User: The target is D,D-heptose 1,7-bisphosphate phosphatase from Bacillaceae.

Target sequence: MKNINDHELIQRNKAVFLDRDGVINEILSDKVKFVNAPEDVYLLPGTADAIASFREKGYMIFVVTNQAGVSLGYMSHTLLNTIHNHLEKELLKVNANAVIKEIMSCTHNLNANCNCRKPNAGMLITLAEKYNISLDDSYMIGDRESDIDAGIKAGTKTILITQQIMETKADEQYYTLLEASSHII

Starting minibinder: MSFIEMLEEMAEMLKKPITPEEKKELIKKIKKFLEESKPEDRKVKKLQARFFLDLARDVEILYHMLGIYPEYDERMRESLRAVLLQAVEVLKQ

The predicted pose of the binder on its target:
């Protein structure tokens, strides 16, 4: 006779890992070329609602971003944190449920042989260990192939956000984060 | 000139300070080469098309940064050189 309590699972969390630039906020646009101050943050349309939708579907939401500007010297860790606090506030203004659990940045130099800078998977793996995340039930969503490679190395499902639909290593590709959110169960 | 040779030439330019005109020429060269070398040819894998798109975006961002922070200009040039040389290594594989 099976004891039904022996089948209680230690639940692992599922997550959506998001790139920052080109997924959440604009870059190389008429408004902004790159983010160097809080006022440079312009949310892409539908991003807050997409994040809220992922959360309603039971995903923890993380941002994983390469930010070499810190090692290059033109951005302090304090300024980067201020930018990220501002980004989170801007999301919540649009949708009160657009909550990011943690933003993790790789601040190493571009030449550094670190494990955290995408396309390496170190940030995804660190967050998965910290928050007990099942990576094969999780998504990495980015707008670059290095984001997709990081997800593949970590063992996540992968989504590319792109205006140019072409062949990709990603499992799926969509024009916007909001579109992607409608296709995740 | 091959795309690899173009990237190596650009990396060579970045060994020393560049003028705003040289900066414009740098980004113009990359955009022209990517446009004329679009990987619709069966000899170039379709996945390399996204590598070229990502390369162009990286260079465009770094192009906008050059000259803004004069005290960091050498570091910016070194980083752009490193990106270009890494791209060369990837393309040679």

Reply: Every structure and binding effect described here is computed, not measured.

User: What happens with binder edits Arg50 to Thr, Met65 to Leu and Tyr72 to Leu?

Reply: The modelled interaction gets weaker, so the starting design remains the incumbent. Arg50 forms a salt bridge with target Glu145 and hydrogen bonds to Thr162, Gln173 and the backbone of Gln164, Met166 and Glu167. Binder Met65 and Tyr72 rest against target Tyr74. The mutant cannot be placed reliably, and no single edit can be blamed.

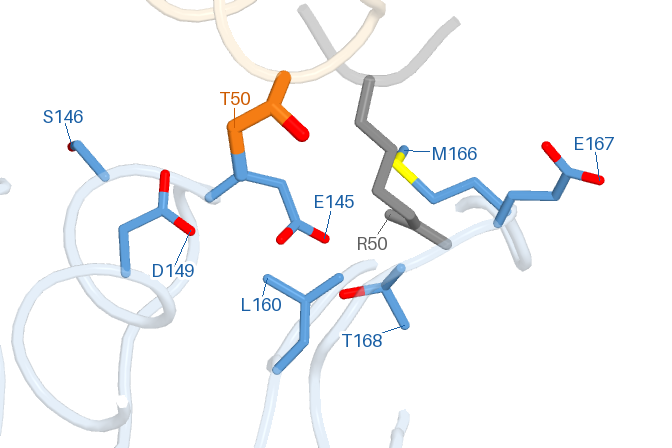
Arg50 to Thr, with the old side chain gray, the new one orange and target residues, including Glu145 and Met166, blue. Only one of the repeated predictions is pictured each time, with dashes for its possible hydrogen bonds; a bond that most other predictions lack is treated as absent in the text.

User: And Arg50 to Trp alone?

Reply: This also weakens the modelled interaction, and the binding geometry is uncertain. Tryptophan probably cannot replace arginine's charged, branching array of hydrogen bond donors.

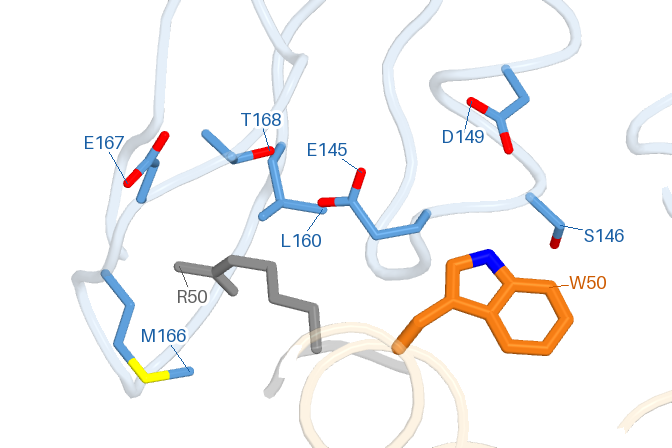
Arg50 to Trp, overlaid on the incumbent's pose near target Glu145 and Met166.

User: What about Tyr72 to Val, Asp73 to Lys and Arg75 to Pro?

Reply: The modelled interaction gets far stronger, and this mutant becomes the incumbent. Val72 only grazes target Tyr74, but Lys73, unlike the aspartate, lies against that ring and hydrogen bonds to the target's Gly73 backbone, as Tyr72 does in the starting design. Pro75 still touches target Leu72, without arginine's hydrogen bond. The binder loop may fit better overall, though the edits' contributions cannot be separated.

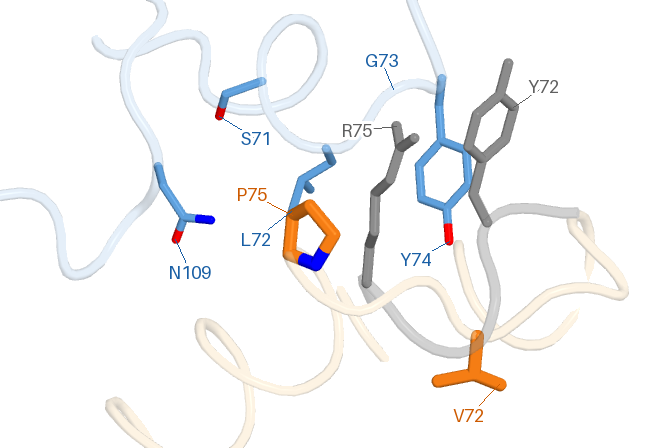
Arg75 to Pro and Tyr72 to Val beside target Leu72, Gly73 and Tyr74.

User: How does His64 to Tyr fare?

Reply: The modelled interaction is about the same, so His64 stays. Both rings lie against target Lys33 and Phe34. Tyrosine also reaches target Leu28, to no evident benefit.

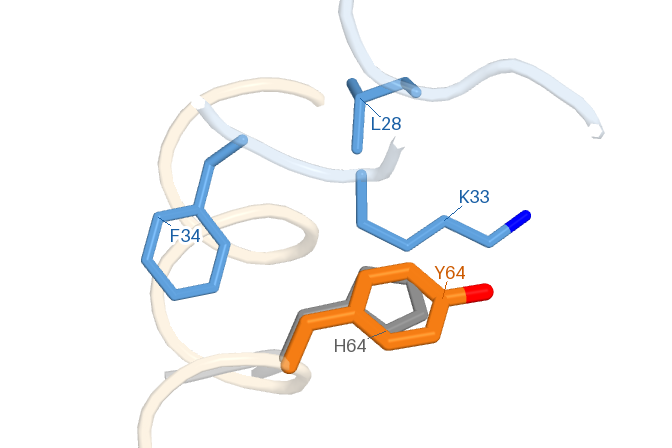
His64 to Tyr with target Leu28, Lys33 and Phe34.

User: Met76 to Phe?

Reply: Predicted strength hardly moves, and the incumbent stands. Phenylalanine keeps methionine's contact with target Tyr74 and adds Leu72, suggesting that either hydrophobic side chain suits this patch.

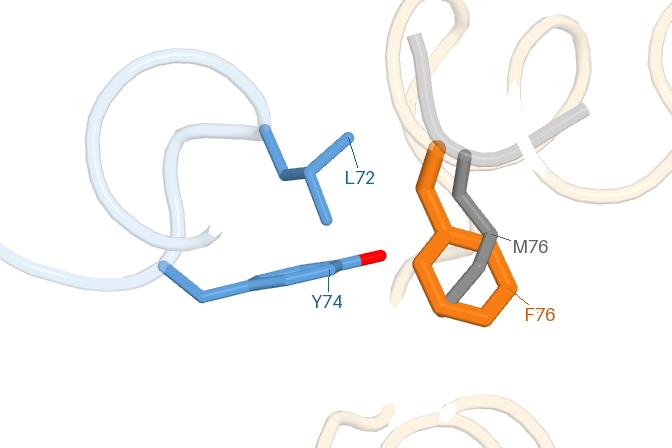
Met76 to Phe beside target Leu72 and Tyr74.

User: What do Tyr69 to Glu, Glu71 to Met and Ser79 to Lys do?

Reply: They make the modelled interaction far weaker and are dropped. In the incumbent, Tyr69 hydrogen bonds to target Asn36 and leans on Tyr74. The binder's Glu71 backbone bonds to that same tyrosine, while its Ser79 meets target Asn109 and Leu110. With no dependable placement for the mutant, it is unclear which edit does the damage.

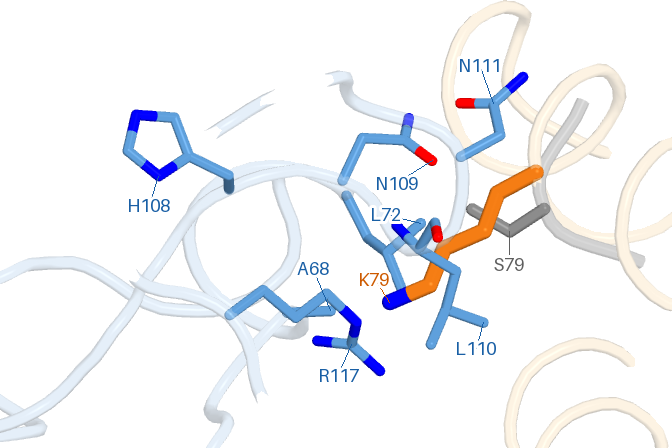
Ser79 to Lys, overlaid on the incumbent's pose near target Asn109, Leu110 and Arg117.

User: And Met76 to Val?

Reply: The modelled interaction holds about level, so Met76 stays. Valine keeps the contact with target Tyr74 and adds Leu72. Binder Met65 gains contacts with both, while the binder's Tyr69, Glu71 and Lys73 lose hydrogen bonds, so the changes may cancel.

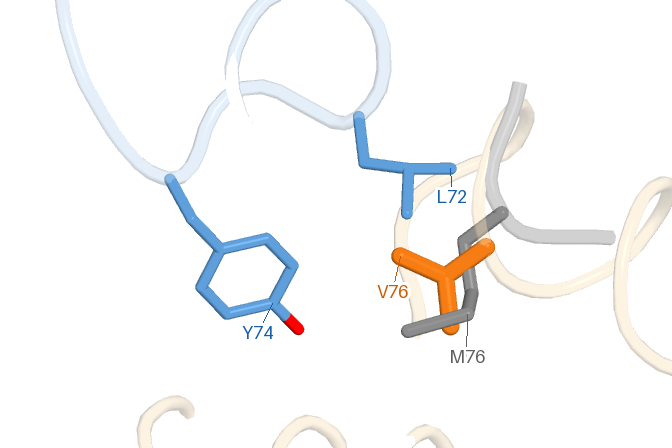
Met76 to Val beside target Leu72 and Tyr74.

User: What about Ser79 to His?

Reply: The modelled interaction strengthens, giving a new incumbent. Here in the binder's fourth helix, serine hydrogen bonds to target Asn109 and touches Leu110. Histidine nestles against target Leu72, Asn109 and Leu110 and bonds to the Leu110 backbone. Its ring probably fills more space while still offering a polar partner.

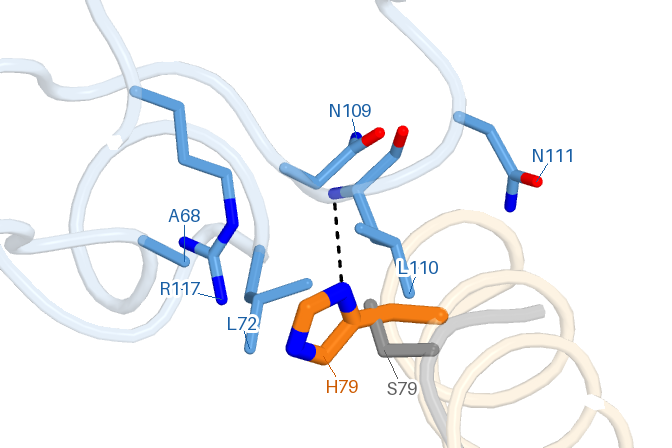
Ser79 to His among target Leu72, Asn109 and Leu110.

User: Asp58 to Pro?

Reply: There is little change in the modelled interaction, and Asp58 is retained. Proline, in the third helix, gives up the salt bridge to target Arg144, and binder Arg50 loses its bridge to target Glu145. New contacts, including a hydrogen bond from binder Asp54 to the target's Ser146 backbone, may compensate.

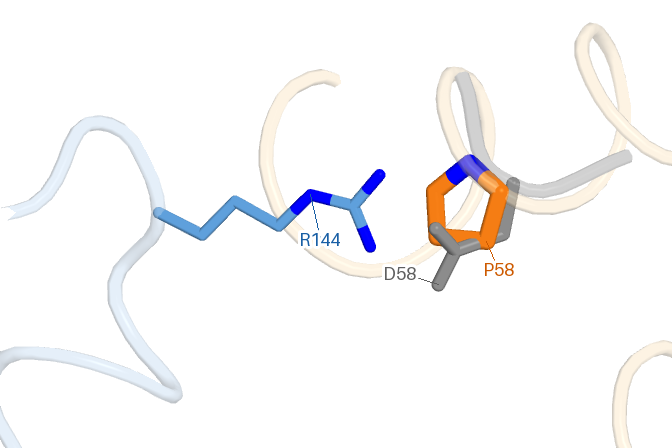
Asp58 to Pro beside target Arg144.

User: How does Met76 to Phe do with His79 present?

Reply: Again the modelled interaction is essentially unchanged, and methionine stays. As before, the ring adds target Leu72 to the existing Tyr74 contact.

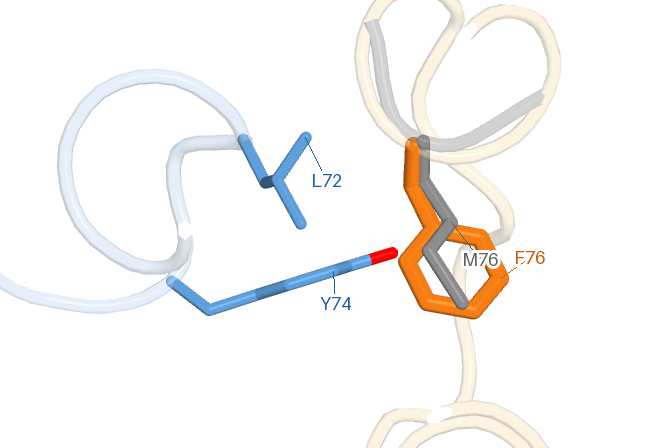
Met76 to Phe with target Leu72 and Tyr74.

User: And Asp41 to Met?

Reply: The modelled interaction gets stronger, and the edit is carried forward. Neither residue, in the binder's second helix, makes lasting contact with the target. The binder's Leu47 backbone gains a hydrogen bond to target Glu167, but the contacts offer no direct explanation.

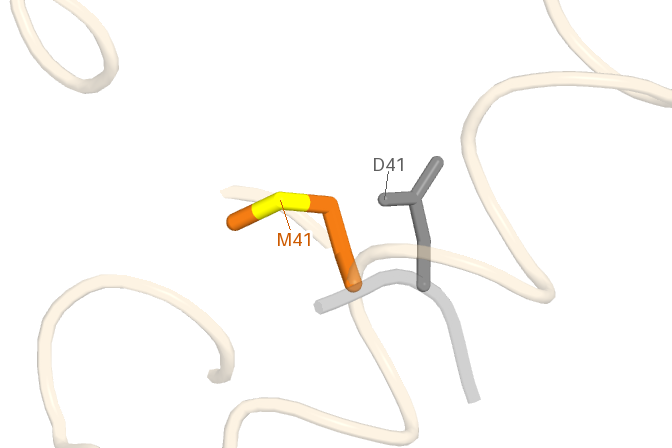
Asp41 to Met, with no target residue close enough to draw.

User: What does His79 to Gln do?

Reply: It weakens the modelled interaction, so histidine stays. Glutamine preserves the contacts with target Leu72 and Leu110, including the backbone hydrogen bond, but loses Asn109. Binder Gln86 also leaves target Leu110. The ring seems to fit this patch better than either glutamine or serine.

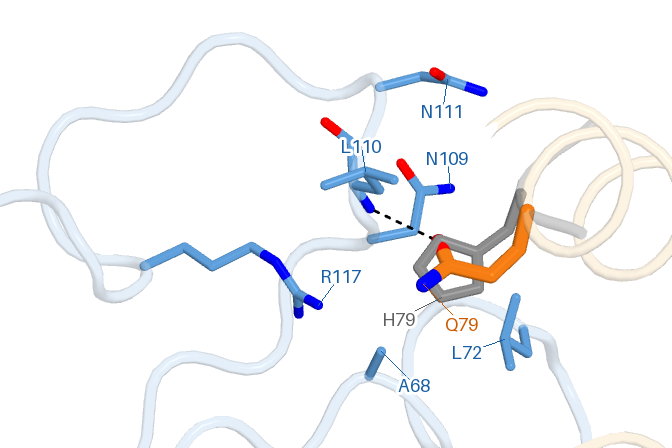
His79 to Gln among target Leu72, Asn109 and Leu110.

User: Asp54 to Tyr?

Reply: A weaker modelled interaction leaves the incumbent in place. Aspartate sits against target Arg144 and hydrogen bonds to the Glu145 backbone, whereas tyrosine merely rests on Glu145. Binder Leu47 and Arg50 lose contacts too, so the bulky ring may unsettle a close polar fit.

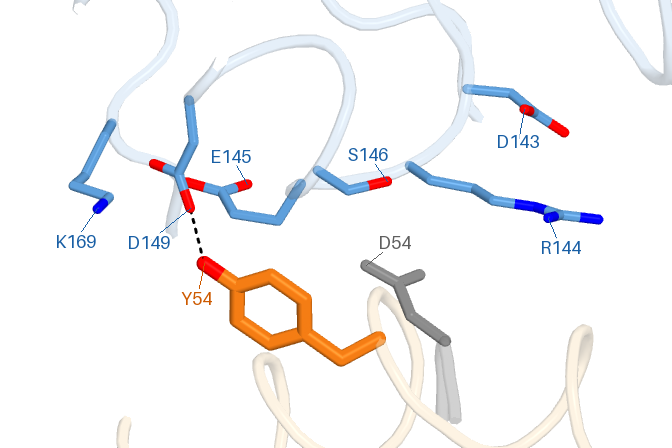
Asp54 to Tyr near target Arg144 and Glu145.

User: How about Lys45 to Tyr?

Reply: The modelled interaction is much the same, and Lys45 remains. This loop lysine only skims target Gln164, Met166 and Glu167. Tyrosine settles more fully against the first two, without a clear payoff.

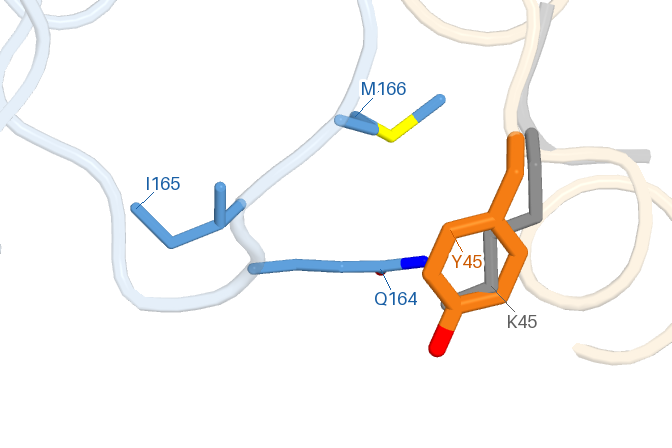
Lys45 to Tyr beside target Gln164, Ile165 and Met166.

User: And Ala49 to Ser?

Reply: The modelled interaction gets weaker, so alanine is kept. Both residues just brush target Met166, but binder Leu47 loses its hold on target Glu167, as does binder Gln86 on target Leu110. The effect may be indirect, since serine favors helices less than alanine does.

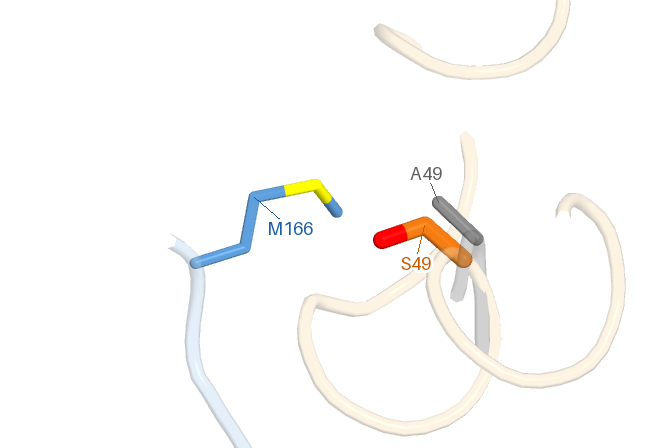
Ala49 to Ser beside target Met166.

User: What about Lys46 to Thr with Phe51 to Arg?

Reply: Together they strengthen the modelled interaction, and both join the incumbent. Arg51 keeps phenylalanine's contact with target Glu145 and adds a salt bridge to Asp149. Thr46, like lysine, scarcely reaches the target, though neighboring binder Lys45 gains a backbone-to-backbone hydrogen bond with target Glu167. The new charge pair is a plausible cause, but neither edit is tested alone.

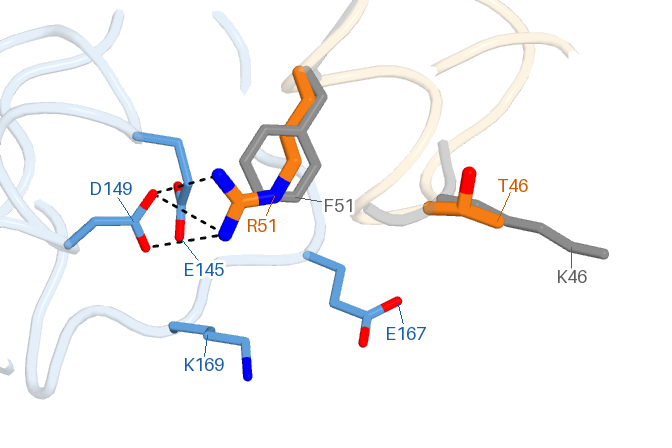
Phe51 to Arg and Lys46 to Thr near target Glu145, Asp149 and Glu167.

User: Which design is best overall?

Reply: The current incumbent, whose modelled interaction is far stronger than the start's. It carries Asp41 to Met, Lys46 to Thr, Phe51 to Arg, Tyr72 to Val, Asp73 to Lys, Arg75 to Pro and Ser79 to His.

Its sequence: MSFIEMLEEMAEMLKKPITPEEKKELIKKIKKFLEESKPEMRKVKTLQARRFLDLARDVEILYHMLGIYPEVKEPMREHLRAVLLQAVEVLKQ

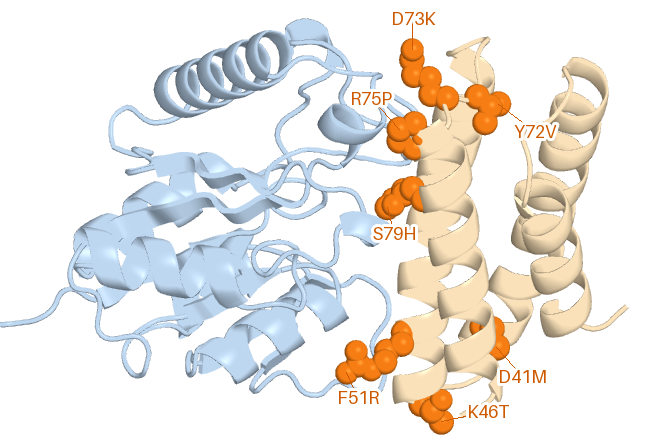
The final complex, with the target pale blue, the binder pale orange and side chains that differ from the start as orange spheres.

User: What does this target want from a binder?

Reply: The predictions favor a third helix that matches the target's charged patch: Arg50 reaching target Glu145 and the nearby loop backbone, a compact Asp54 against target Arg144, and probably Arg51 facing target Asp149. Farther along, binder Ile61, His64, Met65 and Ile68 provide a largely hydrophobic surface for target Phe34.

They also favor covering target Leu72 and Tyr74, here with binder Tyr69, Lys73, Pro75 and a hydrophobic residue at 76, where methionine, phenylalanine and valine do similarly. Histidine is the preferred residue tried at binder position 79, and methionine beats aspartate at 41 for unclear reasons.

The predictions argue against tryptophan at binder position 50, tyrosine at 54, serine at 49 and the combination of Glu69, Met71 and Lys79. Extra aromatic contact at 45, 64 or 76 brings no clear predicted gain.